# Fitting a nanobody to an FHA domain

This site on an FHA domain-containing protein mixes acidic loops with exposed aromatic rings and backbone groups. A binder has to cover the nonpolar patches while compensating the polar groups beside them for the water they lose.

Target sequence: MSVTFVMEFSDGQRVESSGSGVVGRNPVVHTPGTEFDDPASVELITVADDAKSVSRTHLAFGRYDDVFWVMDLGSANGTTITYPGEGTFACDPNTRHEVDPGSIVRFGNSSFVLSRR

Starting nanobody (VHH): QVQLQESGGGLVQAGGSLRLSCTTSGFTSDIEAISWFRQAPGEEREFVGEINLLLRSTRYADSVKGRFTISRDNAKNTFYLQMNSLKTEDTAVYYCARPRPRRGPGYGVEGYDPWGQGTQVTVSS

The predicted pose of the binder on its target:
Amino acid sequence: MSVTFVMEFSDGQRVESSGSGVVGRNPVVHTPGTEFDDPASVELITVADDAKSVSRTHLAFGRYDDVFWVMDLGSANGTTITYPGEGTFACDPNTRHEVDPGSIVRFGNSSFVLSRR
Amino acid sequence: QVQLQESGGGLVQAGGSLRLSCTTSGFTSDIEAISWFRQAPGEEREFVGEINLLLRSTRYADSVKGRFTISRDNAKNTFYLQMNSLKTEDTAVYYCARPRPRRGPGYGVEGYDPWGQGTQVTVSS
Repeated sequence: MSVTFVMEFSDGQRVESSGSGVVGRNPVVHTPGTEFDDPASVELITVADDAKSVSRTHLAFGRYDDVFWVMDLGSANGTTITYPGEGTFACDPNTRHEVDPGSIVRFGNSSFVLSRR
Repeated sequence: QVQLQESGGGLVQAGGSLRLSCTTSGFTSDIEAISWFRQAPGEEREFVGEINLLLRSTRYADSVKGRFTISRDNAKNTFYLQMNSLKTEDTAVYYCARPRPRRGPGYGVEGYDPWGQGTQVTVSS
């Protein structure tokens, strides 16, 4: 009963995921907040960021059952979530925050829209 | 269905040690953290400690710091609460629980889902 989420990034990337990973300008595993059980299965998503507004490893994502979450990894410019029909909220660093399908996650000058297949 | 089940409780003499287990099953995603709580008769549930696997950190209530240790056996999907130098005030039902991700701007109270059913620890003088 696995749920697949789709992240449509502002740089044009479309990534389907049923697991966990990290997003950044040049992301790597083995930073605080990226200690997943199986590092080999962790997705590394590199976003285009000429202005360097996105940290090297900016945020992690994963699942809590069928709920997608993001966690800002102490990034320089932070992460925000805009939920459908609600306002925009800043993520606390190193804290998992739920992301509903239809929400926009912003990190630096980049963003993705979450949907569910 | 997702479940947490505590075991290992019992009667122990003050100054003694006991190890509780929290066995996890039915989860369809990685478990990011596990918290331990306890509840004595007539009292509210009290936070004991938490292991955060993503951050590779542990934290403990002041009342148990230095005496209790939380650990994990990845191969067995089991978390442990090692309780040393037990005192009569440690007598309680002990629960493990999975903390939920927050939703929104942090007005939310940290929620937990699921909870285990609890295991009784009784420390005699």

All structures and effects on binding here are computed predictions, not measurements. Numbering is sequential along each chain and follows no antibody scheme. Each step mutates the working design, meaning the best binder so far.

## Step 1: T28E/D30K/P99L/R103Y

Consider T28E/D30K/P99L/R103Y: predicted affinity falls far below that of the start. Binder R103 originally lies against target Y83 and E98 and forms salt bridges with E86 and D100, which tyrosine cannot replace. That is a plausible cost, but the variant has no reliable pose, and any of the four mutations could contribute. The starting design stays.

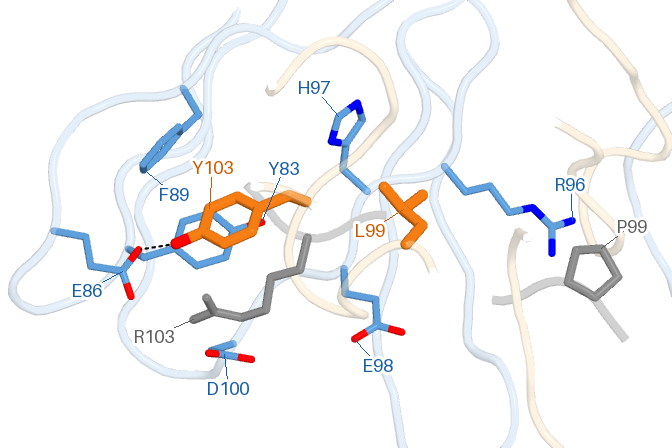
R103Y and P99L near target Y83, E86, R96 and D100, with old side chains gray, new ones orange and target residues blue. Each close-up shows one of several predicted models, with close polar atoms joined by dashes; the text follows the consensus of the predictions, so the two can differ.

## Step 2: R100A/G104V

R100A/G104V is predicted to make a tighter binder. Alanine keeps the contact with target Y64 but gives up a salt bridge to E98, while the valine only grazes target H97. The pose shifts, bringing binder I51 and L53 onto target F36 and binder L54 onto target S20. This CDR2 packing may outweigh the lost polar contacts. Both mutations carry forward.

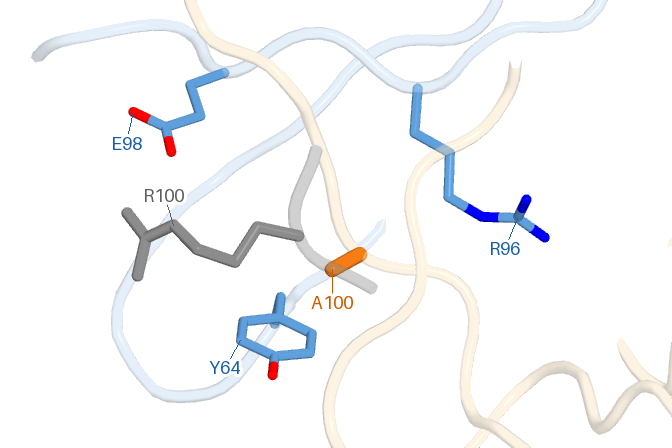
R100A beside target Y64, R96 and E98.

## Step 3: S29G/L54V/R102G/P114L

Relative to the working design, S29G/L54V/R102G/P114L gives a much poorer predicted binder. Beforehand, binder L54 rests on target S20, G21 and V42, and binder R102 pairs its backbone with target R96 and E98. Valine has less reach and glycine could loosen that pairing, but no dependable complex emerges to test either idea.

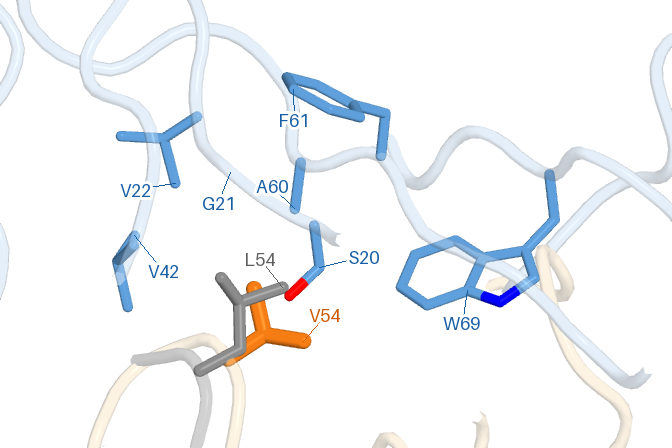
L54V laid onto the earlier pose, near target S20, G21 and V42.

## Step 4: E32S/S57T

With E32S/S57T, computed affinity drops sharply. Binder E32 lies on target W69 and forms a salt bridge with R96, whereas binder S57 hardly reaches the target. Losing the charge pair is a candidate explanation, although the variant cannot be placed with confidence and neither mutation is tested alone.

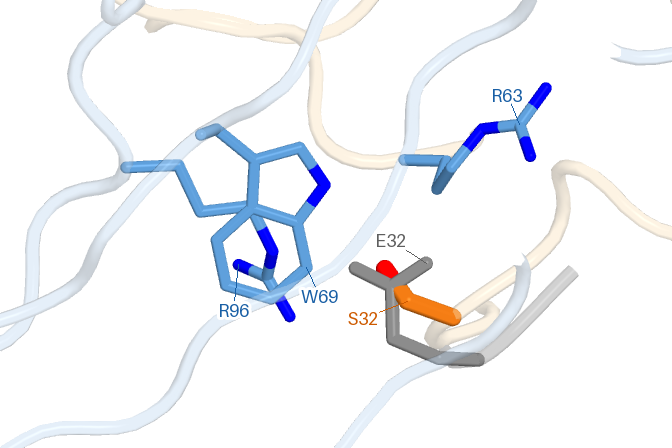
E32S laid onto the earlier pose, with target R63, W69 and R96.

## Step 5: E32S/S57T/R102L/G106S

E32S/S57T/R102L/G106S is expected to tighten binding. Binder S32 hydrogen-bonds to target R96, T57 settles against target H30, and S106 adds a side-chain hydrogen bond to target D92. Binder L102 preserves the backbone bonds that arginine made.

The mutations of step 4 are thus acceptable alongside R102L/G106S, so the salt bridge to target R96 is dispensable here, perhaps because CDR3 is better seated. All four join the working design.

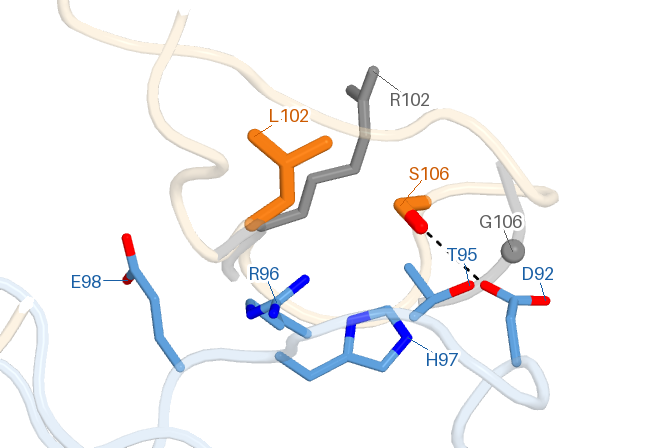
R102L and G106S alongside target D92, R96, H97 and E98.

## Step 6: T58S/S106F

T58S/S106F makes the nanobody a poorer binder in the prediction. Phenylalanine has no hydroxyl to offer target D92 and finds no lasting contact, and neighbouring binder Y107 also loses its backbone bond to that aspartate. Meanwhile, serine at binder position 58 only brushes target E35 and F36, where threonine had packed. Either loss could matter.

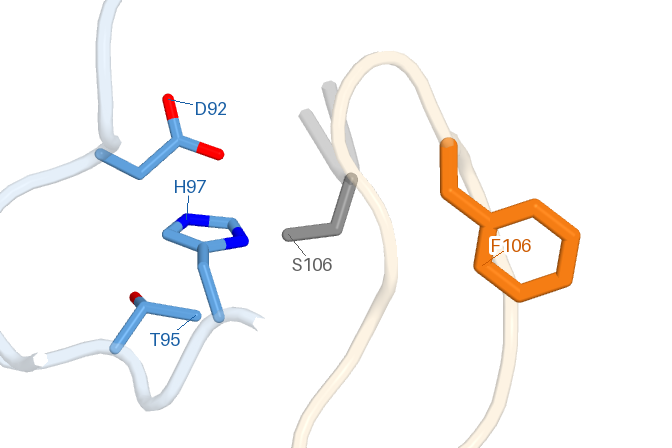
S106F near target D92, T95 and H97.

## Step 7: L54I

Consider L54I: modelled affinity rises. Leucine contacts target S20, A60 and W69; isoleucine contacts S20, G21 and W69, and binder R56 gains packing against target F36. Branching closer to the backbone may suit the surface around the glycine, though leucine also reaches it in some models. This single mutation earns the credit and is kept.

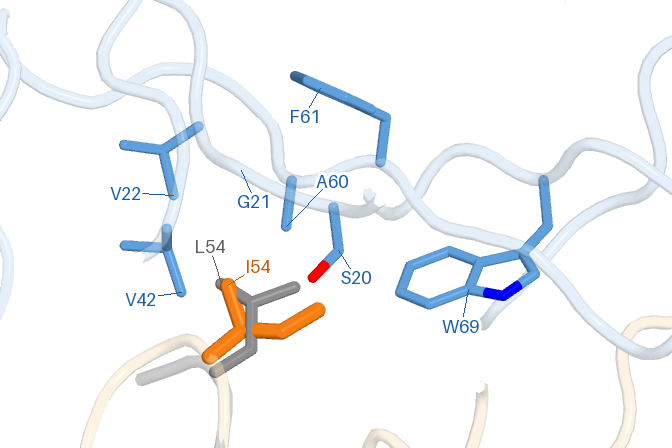
L54I among target S20, G21, A60 and W69.

## Step 8: S32Y/I54L/T57S/A100R

S32Y/I54L/T57S/A100R is predicted to loosen binding greatly. Tyrosine reaches target S20 but forfeits serine's hydrogen bond to R96. The reversions at binder positions 54 and 57 give up packing on target G21 and H30, and binder L55 loses its backbone bonds to that histidine. The restored arginine touches target Y64 without recovering its salt bridge. CDR3 gains contacts, apparently too little to offset a weakened CDR2.

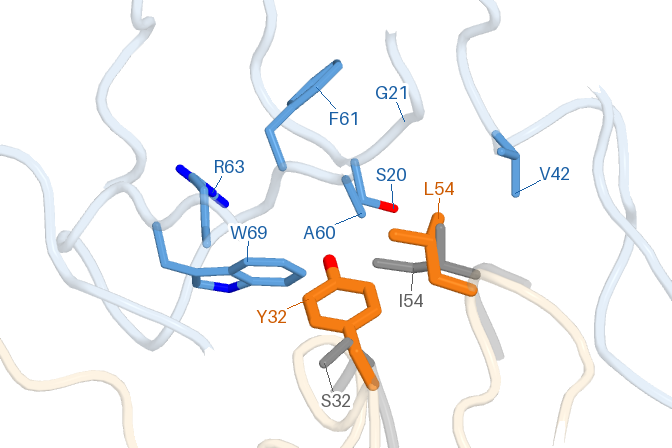
I54L and S32Y with target S20, G21, A60 and W69.

## Step 9: N52D/I54L/V104S/P105S

Against the working design, N52D/I54L/V104S/P105S yields a poorer computed binder. The aspartate gains a salt bridge to target R96. However, binder V104 by now nestles among target I81, Y83, F89, C91 and H97, with binder P105 against the same phenylalanine, and the serines surrender that packing. The new charge pair probably cannot repay this loss together with the reversal of L54I.

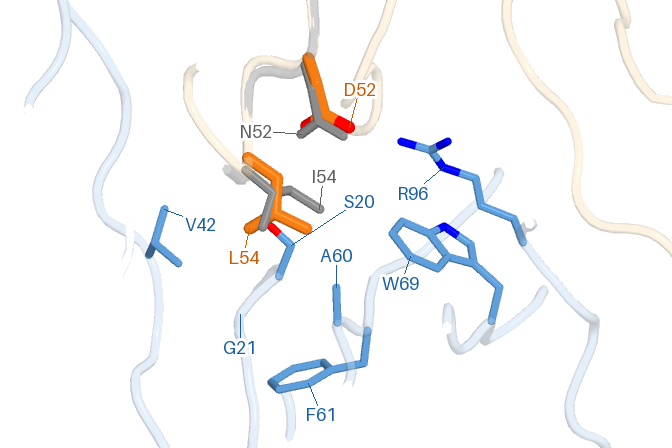
I54L and N52D near target S20, G21, W69 and R96.

## Step 10: R56F/R103F

With R56F/R103F, predicted affinity is greatly lowered. Binder R56 lies along target V29, H30, P32 and F36 and hydrogen-bonds to the backbone of A40, while binder R103 pairs with target E86 and D100. Phenylalanine offers a packing surface but neither charge nor a side-chain donor, which may explain why no trustworthy pose is found.

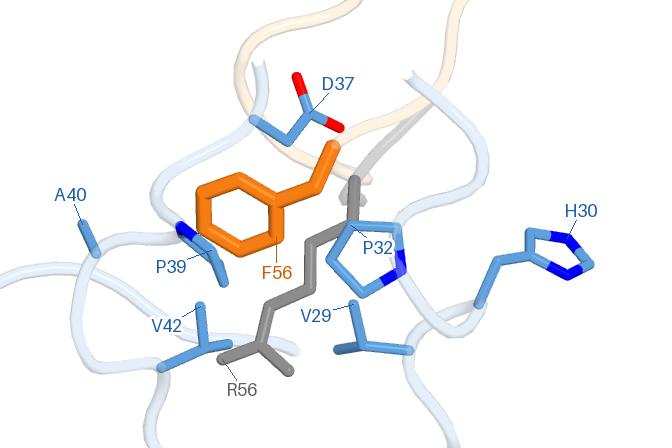
R56F beside target V29, H30, P32 and A40.

## Step 11: L102R

L102R is expected to make a far looser binder. The backbone pairing with target R96 and E98 survives, but the bond to H97 goes. Nearby, binder P101 leaves target H97, and binder V104 loses its contact with target I81 and its backbone bond to Y83. Since leucine's own contacts run through its backbone, its side chain probably helps indirectly, by shaping the loop.

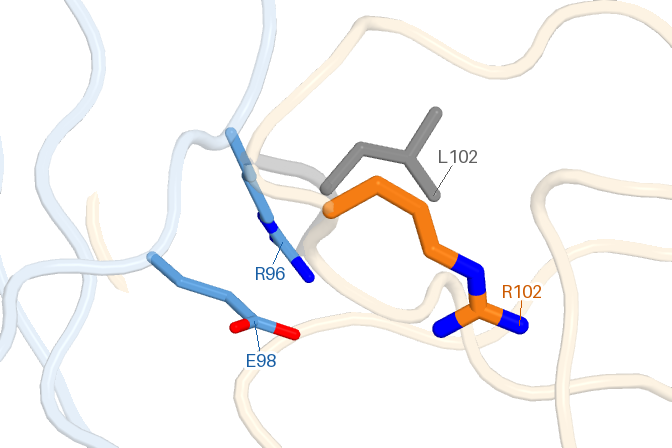
L102R next to target R96 and E98.

## Step 12: S32Y/L102R/V104T/G111Y

S32Y/L102R/V104T/G111Y produces a much poorer modelled binder. Binder Y32 hydrogen-bonds to target S20 in place of R96, T104 makes side-chain hydrogen bonds to target Y83 and H97 but leaves I81 and C91, and binder Y111 scarcely meets the target. The pose shifts, pulling binder I54 off target S20 and G21. L102R is damaging alone, so the others' share is uncertain.

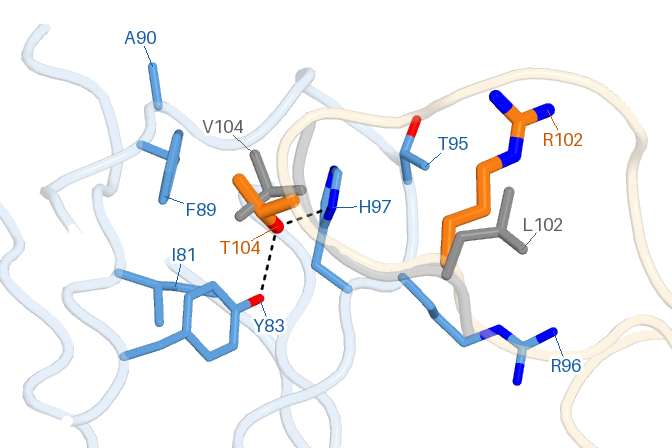
V104T and L102R with target I81, Y83, F89 and H97.

## Step 13: S32W/S106T

Consider S32W/S106T: computed affinity falls steeply. Threonine retains the hydrogen bond to target D92, whereas tryptophan spreads over target S20, P39 and W69 and loses the bond to R96. Binder I54 leaves target G21, and binder L55 loses its backbone bonds to target H30. The bulky ring is the likelier cause, perhaps by displacing CDR2.

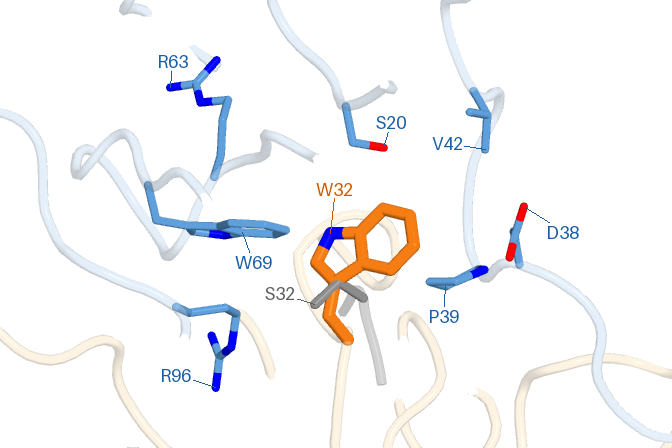
S32W among target S20, P39, W69 and R96.

## Step 14: L55Y/P101W/L102R/Y107H

L55Y/P101W/L102R/Y107H is predicted to weaken binding severely. In the working design, binder L55 touches target L73, and binder P101 fits among target Y64, W69, R96, H97 and E98. Larger rings may crowd both places, but there is no credible pose to inspect, and L102R could account for much of the loss.

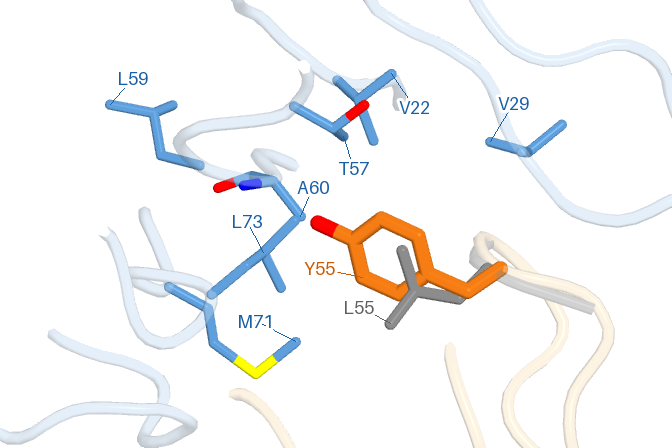
L55Y laid onto the earlier pose, near target V29, M71 and L73.

## Step 15: T58V/R103Y/V104D/Y107F

T58V/R103Y/V104D/Y107F makes a far poorer predicted binder. R103Y removes the charge that pairs with target E86 and D100, while V104D would put a carboxylate into the largely nonpolar patch around target I81 and F89. Both look unfavorable, though the binding geometry is unresolved and the mutations cannot be separated.

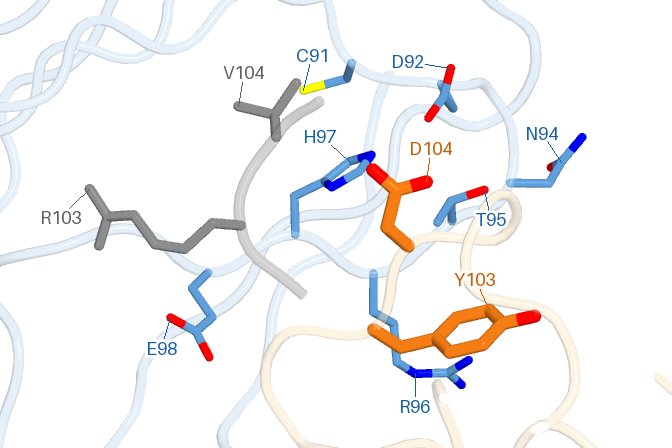
V104D and R103Y laid onto the earlier pose, with target C91, D92, H97 and E98.

## What this target wants

The best design is the one from step 7, carrying E32S/L54I/S57T/R100A/R102L/G104V/G106S. It is predicted to bind far better than the start, with a confidently modelled interface.

Final sequence: QVQLQESGGGLVQAGGSLRLSCTTSGFTSDISAISWFRQAPGEEREFVGEINLILRTTRYADSVKGRFTISRDNAKNTFYLQMNSLKTEDTAVYYCARPAPLRVPSYGVEGYDPWGQGTQVTVSS

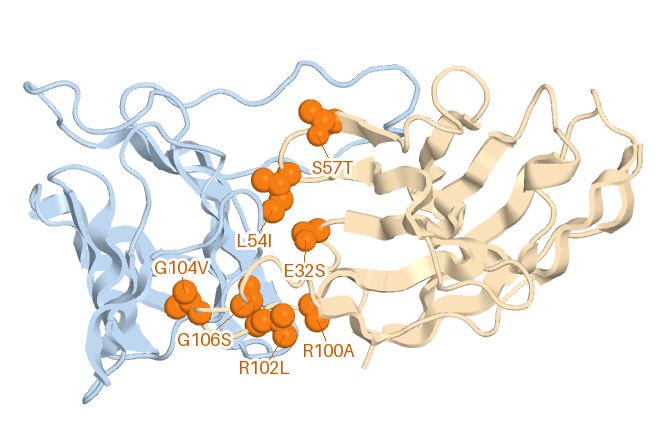
The final complex, with the target pale blue, the binder pale orange and side chains that differ from the start as orange spheres.

The predictions favor a CDR3 that pairs its backbone with target R96 and E98, with leucine clearly preferred to arginine at binder position 102. Around it, compact nonpolar side chains cover the aromatic surface: binder P101 at target Y64 and W69, and binder V104 and P105 around target F89. The target's acids take complementary partners, with binder R98 at D65, binder R103 at E86 and D100, and the small hydroxyl side chain of binder S106 at D92.

In CDR2, they favor aliphatic packing on target F36, isoleucine over leucine at binder position 54, and binder L55, R56 and T57 held against target H30. In CDR1, a small polar residue at position 32 suits target W69 and R96, given the accompanying CDR3 mutations.

The predictions disfavor aromatics at binder positions 32 and 103, polar replacements for binder V104, and loss of the hydroxyl at 106, although all these cautions come from combined mutations. An added salt bridge or hydrogen bond is no assurance of better predicted binding when nearby packing and backbone pairing are lost.